Side-chain substitutions in a minibinder against a DUF6318 protein

This site asks a helical binder to cover two kinds of surface at once: strands that carry both hydrophobic and acidic side chains, and loops rich in hydroxyl groups and backbone polar atoms. Covering either displaces water, a cost that close packing or new hydrogen bonds must repay. The target is a DUF6318 domain-containing protein from Arthrobacter, and the binder has 65 residues. All structures and binding effects described here are computed, not measured.

Target sequence: MPKDASLKSQQGLEAFIPYWFETVSYAYETGDLEKIKSITSPECALCNAVFEDISSWTVEERWIVGGKLQVTKIEDRYVQTTSGGYAPYIFFSQEPLSYYSSGSLEGESDGIAEPTLWIPEVHYRAGAWHMVDLARPEGAKE

Starting binder sequence: GLEEPVRAFRASLEPLEYLYERGMLDEETYRKKVEFHRKAFREQLKEEGYEEKFEEIIRIFEEAR

The two are predicted to dock like this:
Amino acid sequence: MPKDASLKSQQGLEAFIPYWFETVSYAYETGDLEKIKSITSPECALCNAVFEDISSWTVEERWIVGGKLQVTKIEDRYVQTTSGGYAPYIFFSQEPLSYYSSGSLEGESDGIAEPTLWIPEVHYRAGAWHMVDLARPEGAKE
Amino acid sequence: GLEEPVRAFRASLEPLEYLYERGMLDEETYRKKVEFHRKAFREQLKEEGYEEKFEEIIRIFEEAR
Repeated sequence: MPKDASLKSQQGLEAFIPYWFETVSYAYETGDLEKIKSITSPECALCNAVFEDISSWTVEERWIVGGKLQVTKIEDRYVQTTSGGYAPYIFFSQEPLSYYSSGSLEGESDGIAEPTLWIPEVHYRAGAWHMVDLARPEGAKE
Repeated sequence: GLEEPVRAFRASLEPLEYLYERGMLDEETYRKKVEFHRKAFREQLKEEGYEEKFEEIIRIFEEAR
């Protein structure tokens, strides 16, 4: 992790975001979710769905090629929300993916060719940034 | 005073409005998330001693839309 990504500042947040996406890309390449889960809140339902997709495929003799995520733009004013986190506007793309089993190509995905907007909540907790969701999903949790 | 709570409230609502206007967030979810932040904002005002300003500030936000 870049040293800047540990700073409690706008510079730190904006360094953390590309690092988070690179770490997801690593998880696609290796099937190893330990690092990405350590910087992602268990409350992030969207993140958990991605992790489940990776782990369900990357079992014995299965792997994924491609799917590299790239942050193309960050719009962030570094203003805390009422939940205490930050809501950067993140634009990203994803290279095509190929799903293999025992050396055979089993499936393909075009990825995300055009920059796509995602607005998570990102919190600084215990000396590190963590990717969370944009506000609590249900709004009805009490 | 009031500047920081109001800034935080605006920062919470702007992303929701952005997504809602572009069809990326359905109306029910939008309303629930807005209500969550309104409640959090009111509690923050109460803790700061400004709860009586809540209704006035909410009206200003609604009229600016």

In the starting model, the binder's first helix runs from the target's Val79 and Thr82 to its Tyr89, Leu117 and Ile119, while the second helix reaches Thr82 and Leu134. Every substitution is in the binder, and each trial is compared with the parent sequence, the highest-ranked design up to that point.

The interface after Leu19 to Gln and Arg22 to His, both in the first helix, is predicted to be more stable. Leu19 only rests against the target's Ile119, whereas Gln19 keeps that contact and hydrogen-bonds to its backbone. His22 reaches the target's Glu138, where Arg22 has no lasting partner. The binder also shifts, bringing its Pro15 to the target's Ala87 and its Tyr18 from Tyr89 to Ile119. Neither substitution can be credited alone, and both are carried forward.

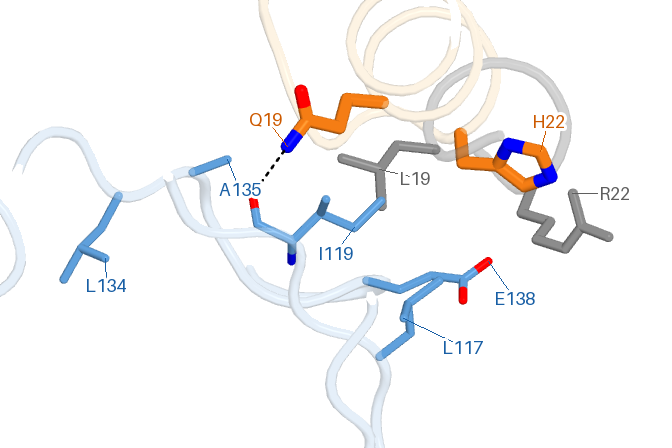
Leu19 to Gln and Arg22 to His near target Ile119 and Glu138, with old side chains in gray, new ones in orange and target residues in blue. Dashes in these pictures mark polar contacts in a single prediction; a bond that most other predictions lack is treated as absent in the text.

If we introduce Val6 to Ile, Ala8 to Ser and Phe36 to Lys, the model predicts tighter binding. Ala8 only grazes the target loop, but the Ser8 hydroxyl allows hydrogen bonding to the backbone of Gln80, Thr81 and Thr82. Position 6 stays off the interface, and Lys36 gives up the contact of Phe36 with the target's Ser83. Serine is the likeliest source of the gain, though it is not tested alone. All three join the parent sequence.

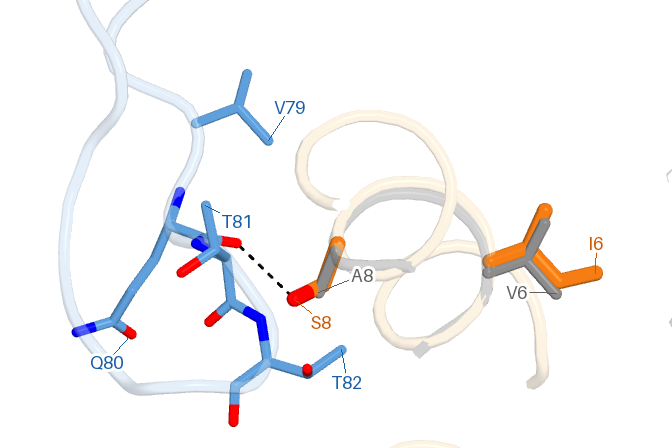
Ala8 to Ser and Val6 to Ile, with target Val79, Gln80, Thr81 and Thr82.

In the first helix, Tyr18 to Trp weakens predicted binding. In this comparison Tyr18 lies against the target's Leu117 and hydrogen-bonds to Glu138. Tryptophan covers Leu117 and Ile119 but loses that bond. The binder's Gln19 also loses its backbone hydrogen bond, and its His22 and Met24 lose contacts, suggesting that the larger ring displaces its neighbours. Tyr18 stays.

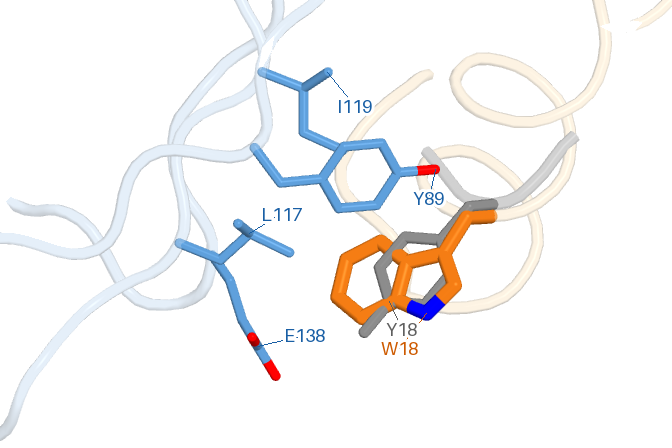
Tyr18 to Trp, with target Tyr89, Leu117, Ile119 and Glu138.

The modelled interface after Ala40 to Asn, in the second helix, is plausibly more stable. Alanine merely touches the target's Thr82. Asparagine keeps that contact and hydrogen-bonds to both the threonine's side chain and its backbone, which suits an amide able to donate and accept. As the only substitution, it accounts for the gain, and it enters the parent sequence.

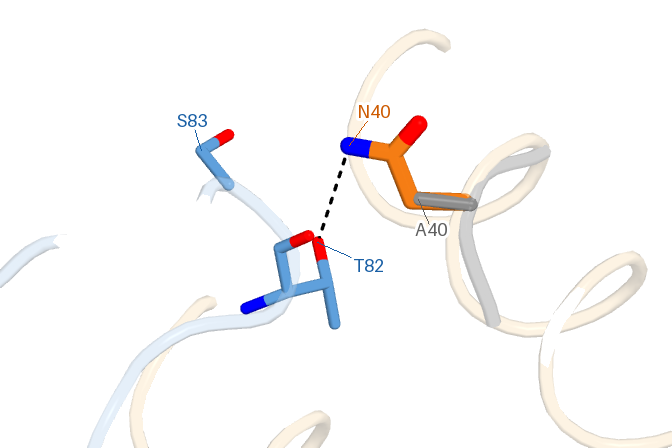
Ala40 to Asn beside target Thr82 and Ser83.

If we introduce Asn40 to Ala and Gln44 to Asn, looser binding is expected. Position 40 loses its hydrogen bonds to the target's Thr82, while position 44 only brushes that residue with either side chain. The result mirrors the previous trial and points to the loss of Asn40. The parent sequence is retained.

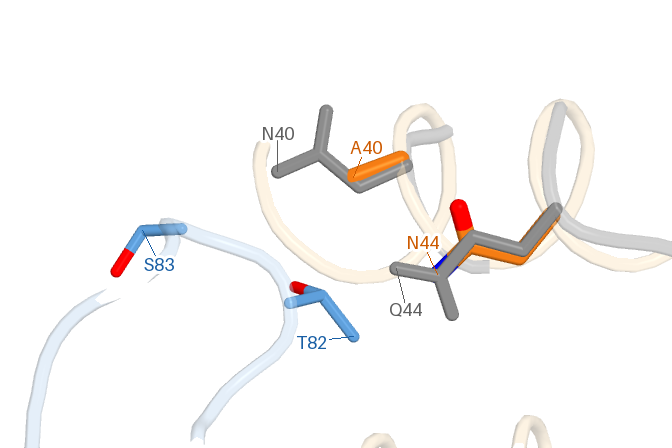
Asn40 to Ala and Gln44 to Asn, with target Thr82 and Ser83.

In the first helix and the following loop, Pro15 to Phe, Tyr18 to Ser and Met24 to Ser greatly weaken predicted binding. In the parent sequence, Pro15 sits against the target's Ala87 and Tyr89, Tyr18 against Leu117, and Met24 across Ile119, Arg136, Pro137 and Glu138. The variant cannot be placed reliably, so its contacts are unknown. The serines remove much nonpolar surface and phenylalanine may crowd the proline's place, but these effects cannot be separated. None is kept.

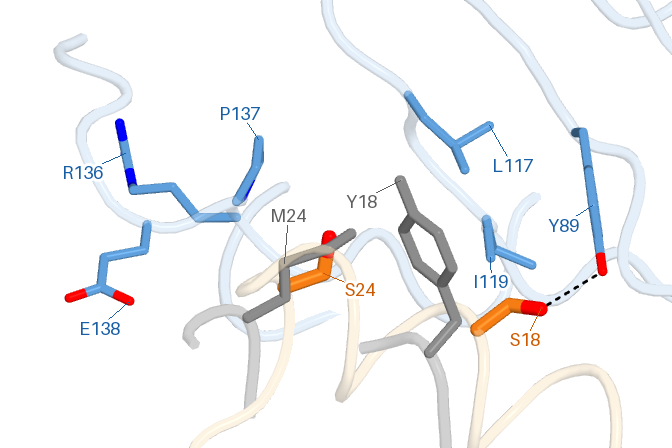
Met24 to Ser and Tyr18 to Ser, with target Tyr89, Leu117, Ile119 and Arg136 to Glu138.

The interface after Arg31 to Glu, Lys32 to Arg and Glu52 to Asp is predicted to be about as stable as before. These positions in the second and third helices make no persistent target contact in either form, which probably explains why even a charge reversal is tolerated. The parent sequence stands.

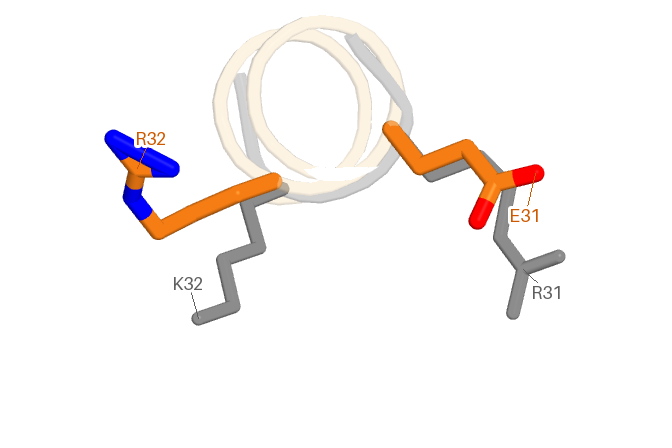
Arg31 to Glu and Lys32 to Arg, with no target residue near enough to be drawn.

If we introduce Ser12 to Ala, Leu25 to Trp and Lys33 to Phe, the prediction is much looser binding. Ala12 lacks the serine's hydrogen bond to the target's Thr82 backbone, and Phe33 cannot form the lysine's salt bridge with Asp133. The binder settles in another orientation, with position 25 moving from the target's Ala135 to Val79 and Thr81, and Phe33 meeting Arg77 and Val79. The new aromatic contacts apparently do not replace the polar ones, and the variant is dropped.

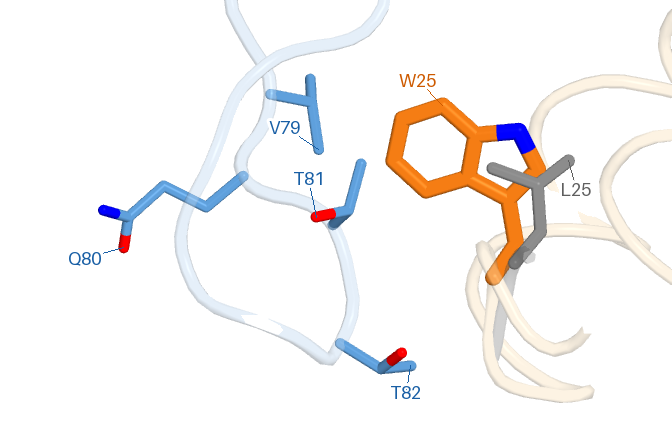
Leu25 to Trp near target Val79 to Thr82, with the old binder laid onto the new pose.

In the first helix, Phe9 to His and Gln19 to Arg sharply weaken predicted binding. His9 retains little of the phenylalanine's contact with the target's Thr82. Arg19 still touches Ile119 and gains a salt bridge with Asp133, but loses the backbone hydrogen bond, while the binder's His22 and Met24 withdraw from Glu138. A new charge pair therefore need not pay for the contacts lost around it. Neither substitution is adopted.

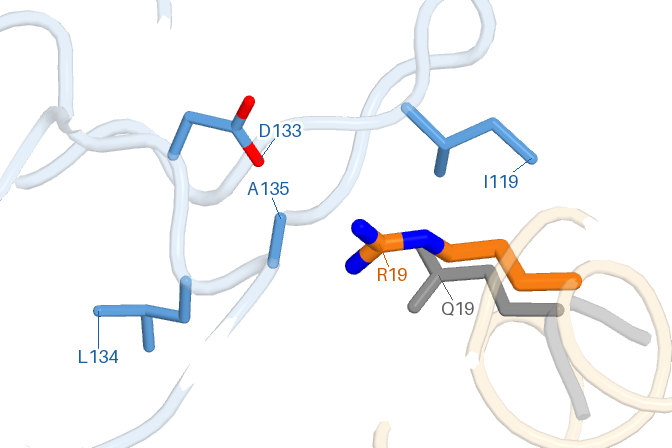
Gln19 to Arg, with target Ile119, Asp133, Leu134 and Ala135.

The modelled interface after Arg7 to Glu is roughly as stable as before. Arg7, early in the first helix, leans on the target's Val79, and glutamate only skims it. Valine has no charge to pair with either residue, and this contact seems to contribute little. Arg7 remains.

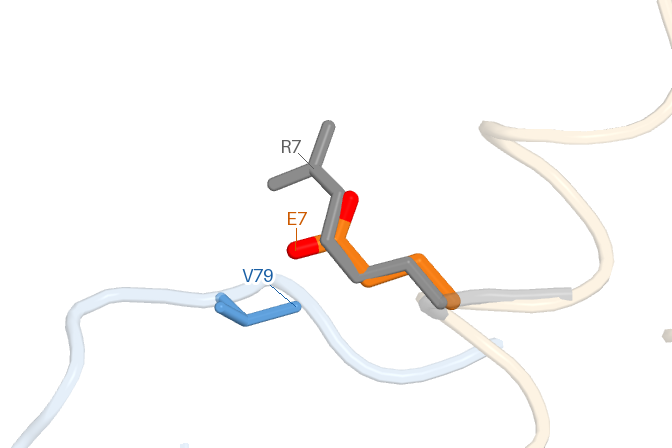
Arg7 to Glu beside target Val79.

If we introduce Gln19 to His and Phe41 to Arg, far looser binding is expected. The model finds no dependable placement for this binder. Histidine may not reach the target's Ile119 backbone as glutamine does. Phe41, in the second helix, has only marginal contact with Thr82, so a charge there might act through the binder's own fold instead. The parent sequence is unchanged.

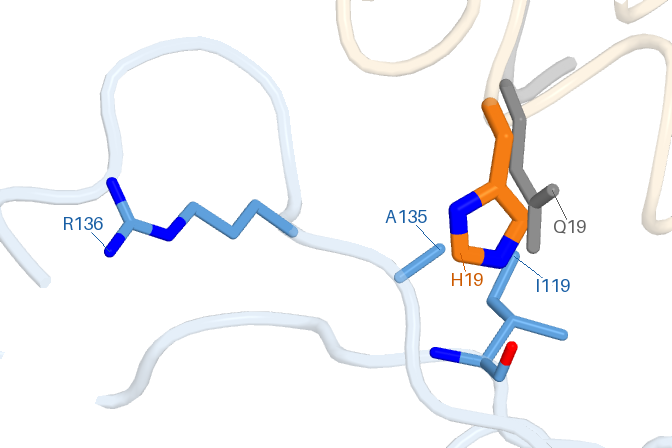
Gln19 to His near target Ile119, Ala135 and Arg136, with the variant laid onto the earlier design's pose.

Along the first helix, Ser12 to His and Gln19 to Tyr severely weaken predicted binding. Both original residues hydrogen-bond to the target backbone, at Thr82 and Ile119 respectively, and the variant's position on the target is uncertain. Bulky rings may fit poorly where the helix approaches the backbone so closely. Both are discarded.

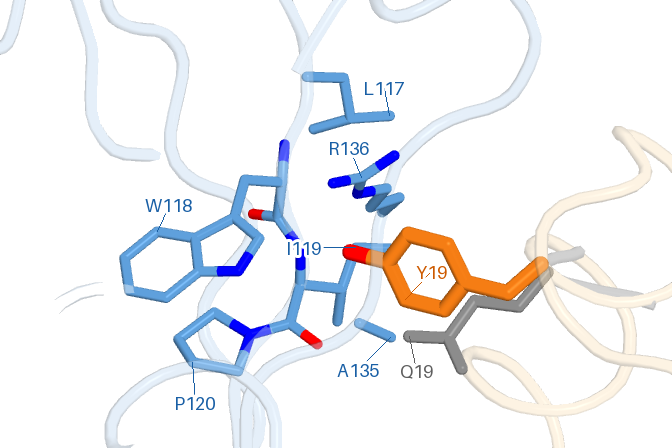
Gln19 to Tyr near target Leu117 to Pro120, Ala135 and Arg136, with the variant laid onto the earlier design's pose.

The interface after Pro15 to Leu, His22 to Thr and Met24 to Asp is predicted to be far less stable. The substitutions alter the residues facing the target's Ala87 and Tyr89 and the patch from Ile119 to Glu138, and no trustworthy complex emerges. Aspartate would put a short, charged group near Glu138 in place of a flexible nonpolar one, a plausible but unisolated cause. The parent sequence is kept.

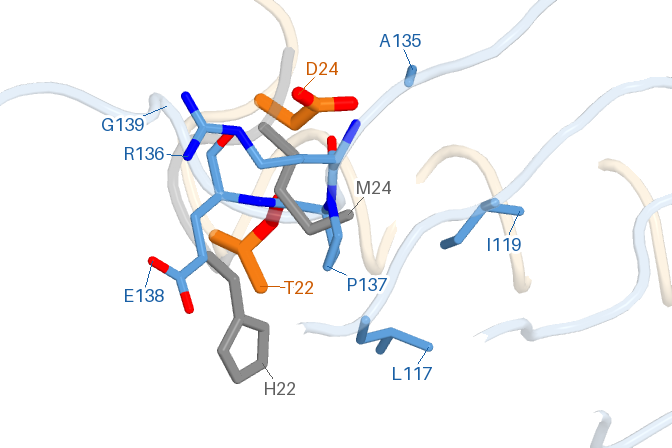
Met24 to Asp and His22 to Thr, with target Leu117, Ile119 and Ala135 to Gly139.

If we introduce Gln19 to Phe and Met24 to Asp, the model predicts much looser binding. Again the binder has no well-defined placement. Phenylalanine cannot offer a side-chain hydrogen bond to the target's Ile119 backbone, and aspartate is poorly suited to covering Ile119 and Pro137. Either could be responsible, and neither is retained.

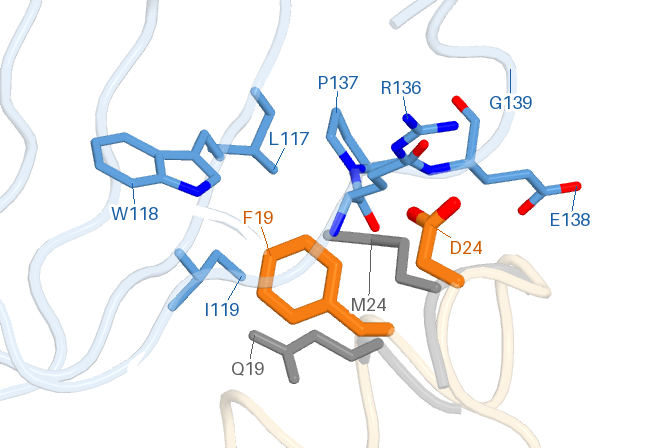
Met24 to Asp and Gln19 to Phe near target Leu117 to Ile119 and Arg136 to Gly139, with the variant laid onto the earlier design's pose.

Within the first helix, Phe9 to Tyr, Tyr18 to His and Gln19 to Leu greatly weaken predicted binding. Tyr9 preserves the contact with the target's Thr82, but position 18 moves from Leu117 to Tyr89, and Leu19 touches Ile119 without a hydrogen bond. The binder's His22 and Met24 both leave Glu138, and Met24 also leaves Ile119, suggesting that this end of the interface depends on its residues fitting together. The variant is set aside.

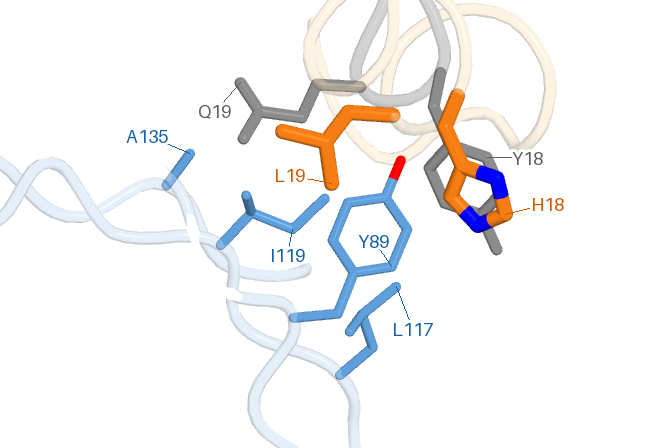
Tyr18 to His and Gln19 to Leu, with target Tyr89, Leu117, Ile119 and Ala135.

The modelled interface after Ser8 to Ala, Glu14 to Ala and His22 to Asn is plausibly less stable. Ala8 touches the target's Thr82 but cannot reproduce the serine's bonding to the loop backbone. Asn22 hardly reaches Glu138, and position 14 is peripheral to Tyr89 in both forms. The result fits a role for Ser8, His22 or both, so the parent sequence stands.

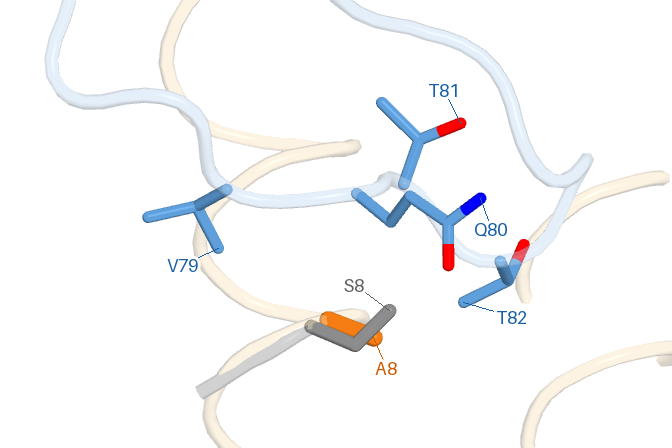
Ser8 to Ala, with target Val79, Gln80, Thr81 and Thr82.

If we introduce Met24 to Gln and Asn40 to Ala, far looser binding is predicted. Gln24 abandons the methionine's broad footprint and only grazes the target's Leu117, Ala40 loses the hydrogen bonds to Thr82, and the binder's His22 leaves Glu138. The drop exceeds that in the earlier trial removing Asn40, which suggests that Met24 matters and that a polar chain of similar length cannot replace it. Neither substitution is kept.

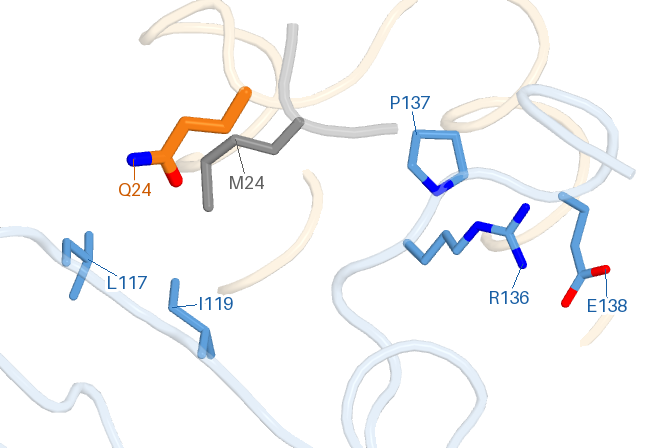
Met24 to Gln, with target Leu117, Ile119, Arg136, Pro137 and Glu138.

The best design overall carries Val6 to Ile, Ala8 to Ser, Leu19 to Gln, Arg22 to His, Phe36 to Lys and Ala40 to Asn. Its interface is modelled with confidence, and its predicted binding is far better than that of the starting design.

Final binder sequence: GLEEPIRSFRASLEPLEYQYEHGMLDEETYRKKVEKHRKNFREQLKEEGYEEKFEEIIRIFEEAR

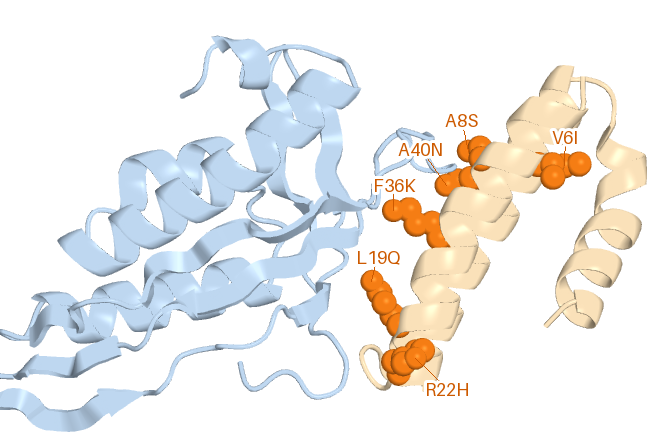
The whole final complex, with the target in pale blue, the binder in pale orange and side chains that differ from the start as orange spheres.

The predictions favor compact polar side chains around the target's Gln80 to Thr82 loop. Binder Ser8 and Ser12 bond to its backbone, and His37 and Asn40 to Thr82, with Phe9 lying alongside. Only Asn40 shows its benefit in isolation. Across the site, they favor Gln19 bonding to the target's Ile119 backbone and a flexible, nonpolar Met24 covering Ile119 and Arg136 to Glu138. Binder Pro15, Tyr18, His22 and Leu25 complete the packing, and Lys33 pairs with the target's Asp133.

The predictions argue against tryptophan at binder position 18, against rings, arginine or leucine at 19, against polar or acidic replacements at 24, and against alanine at 8 or 40, although most of these are tested only in combination. Positions 7, 31, 32 and 52 tolerate the changes tried. Overall, the models favor hydrogen bonds to the target's exposed backbone, supported by closely fitted nonpolar contact.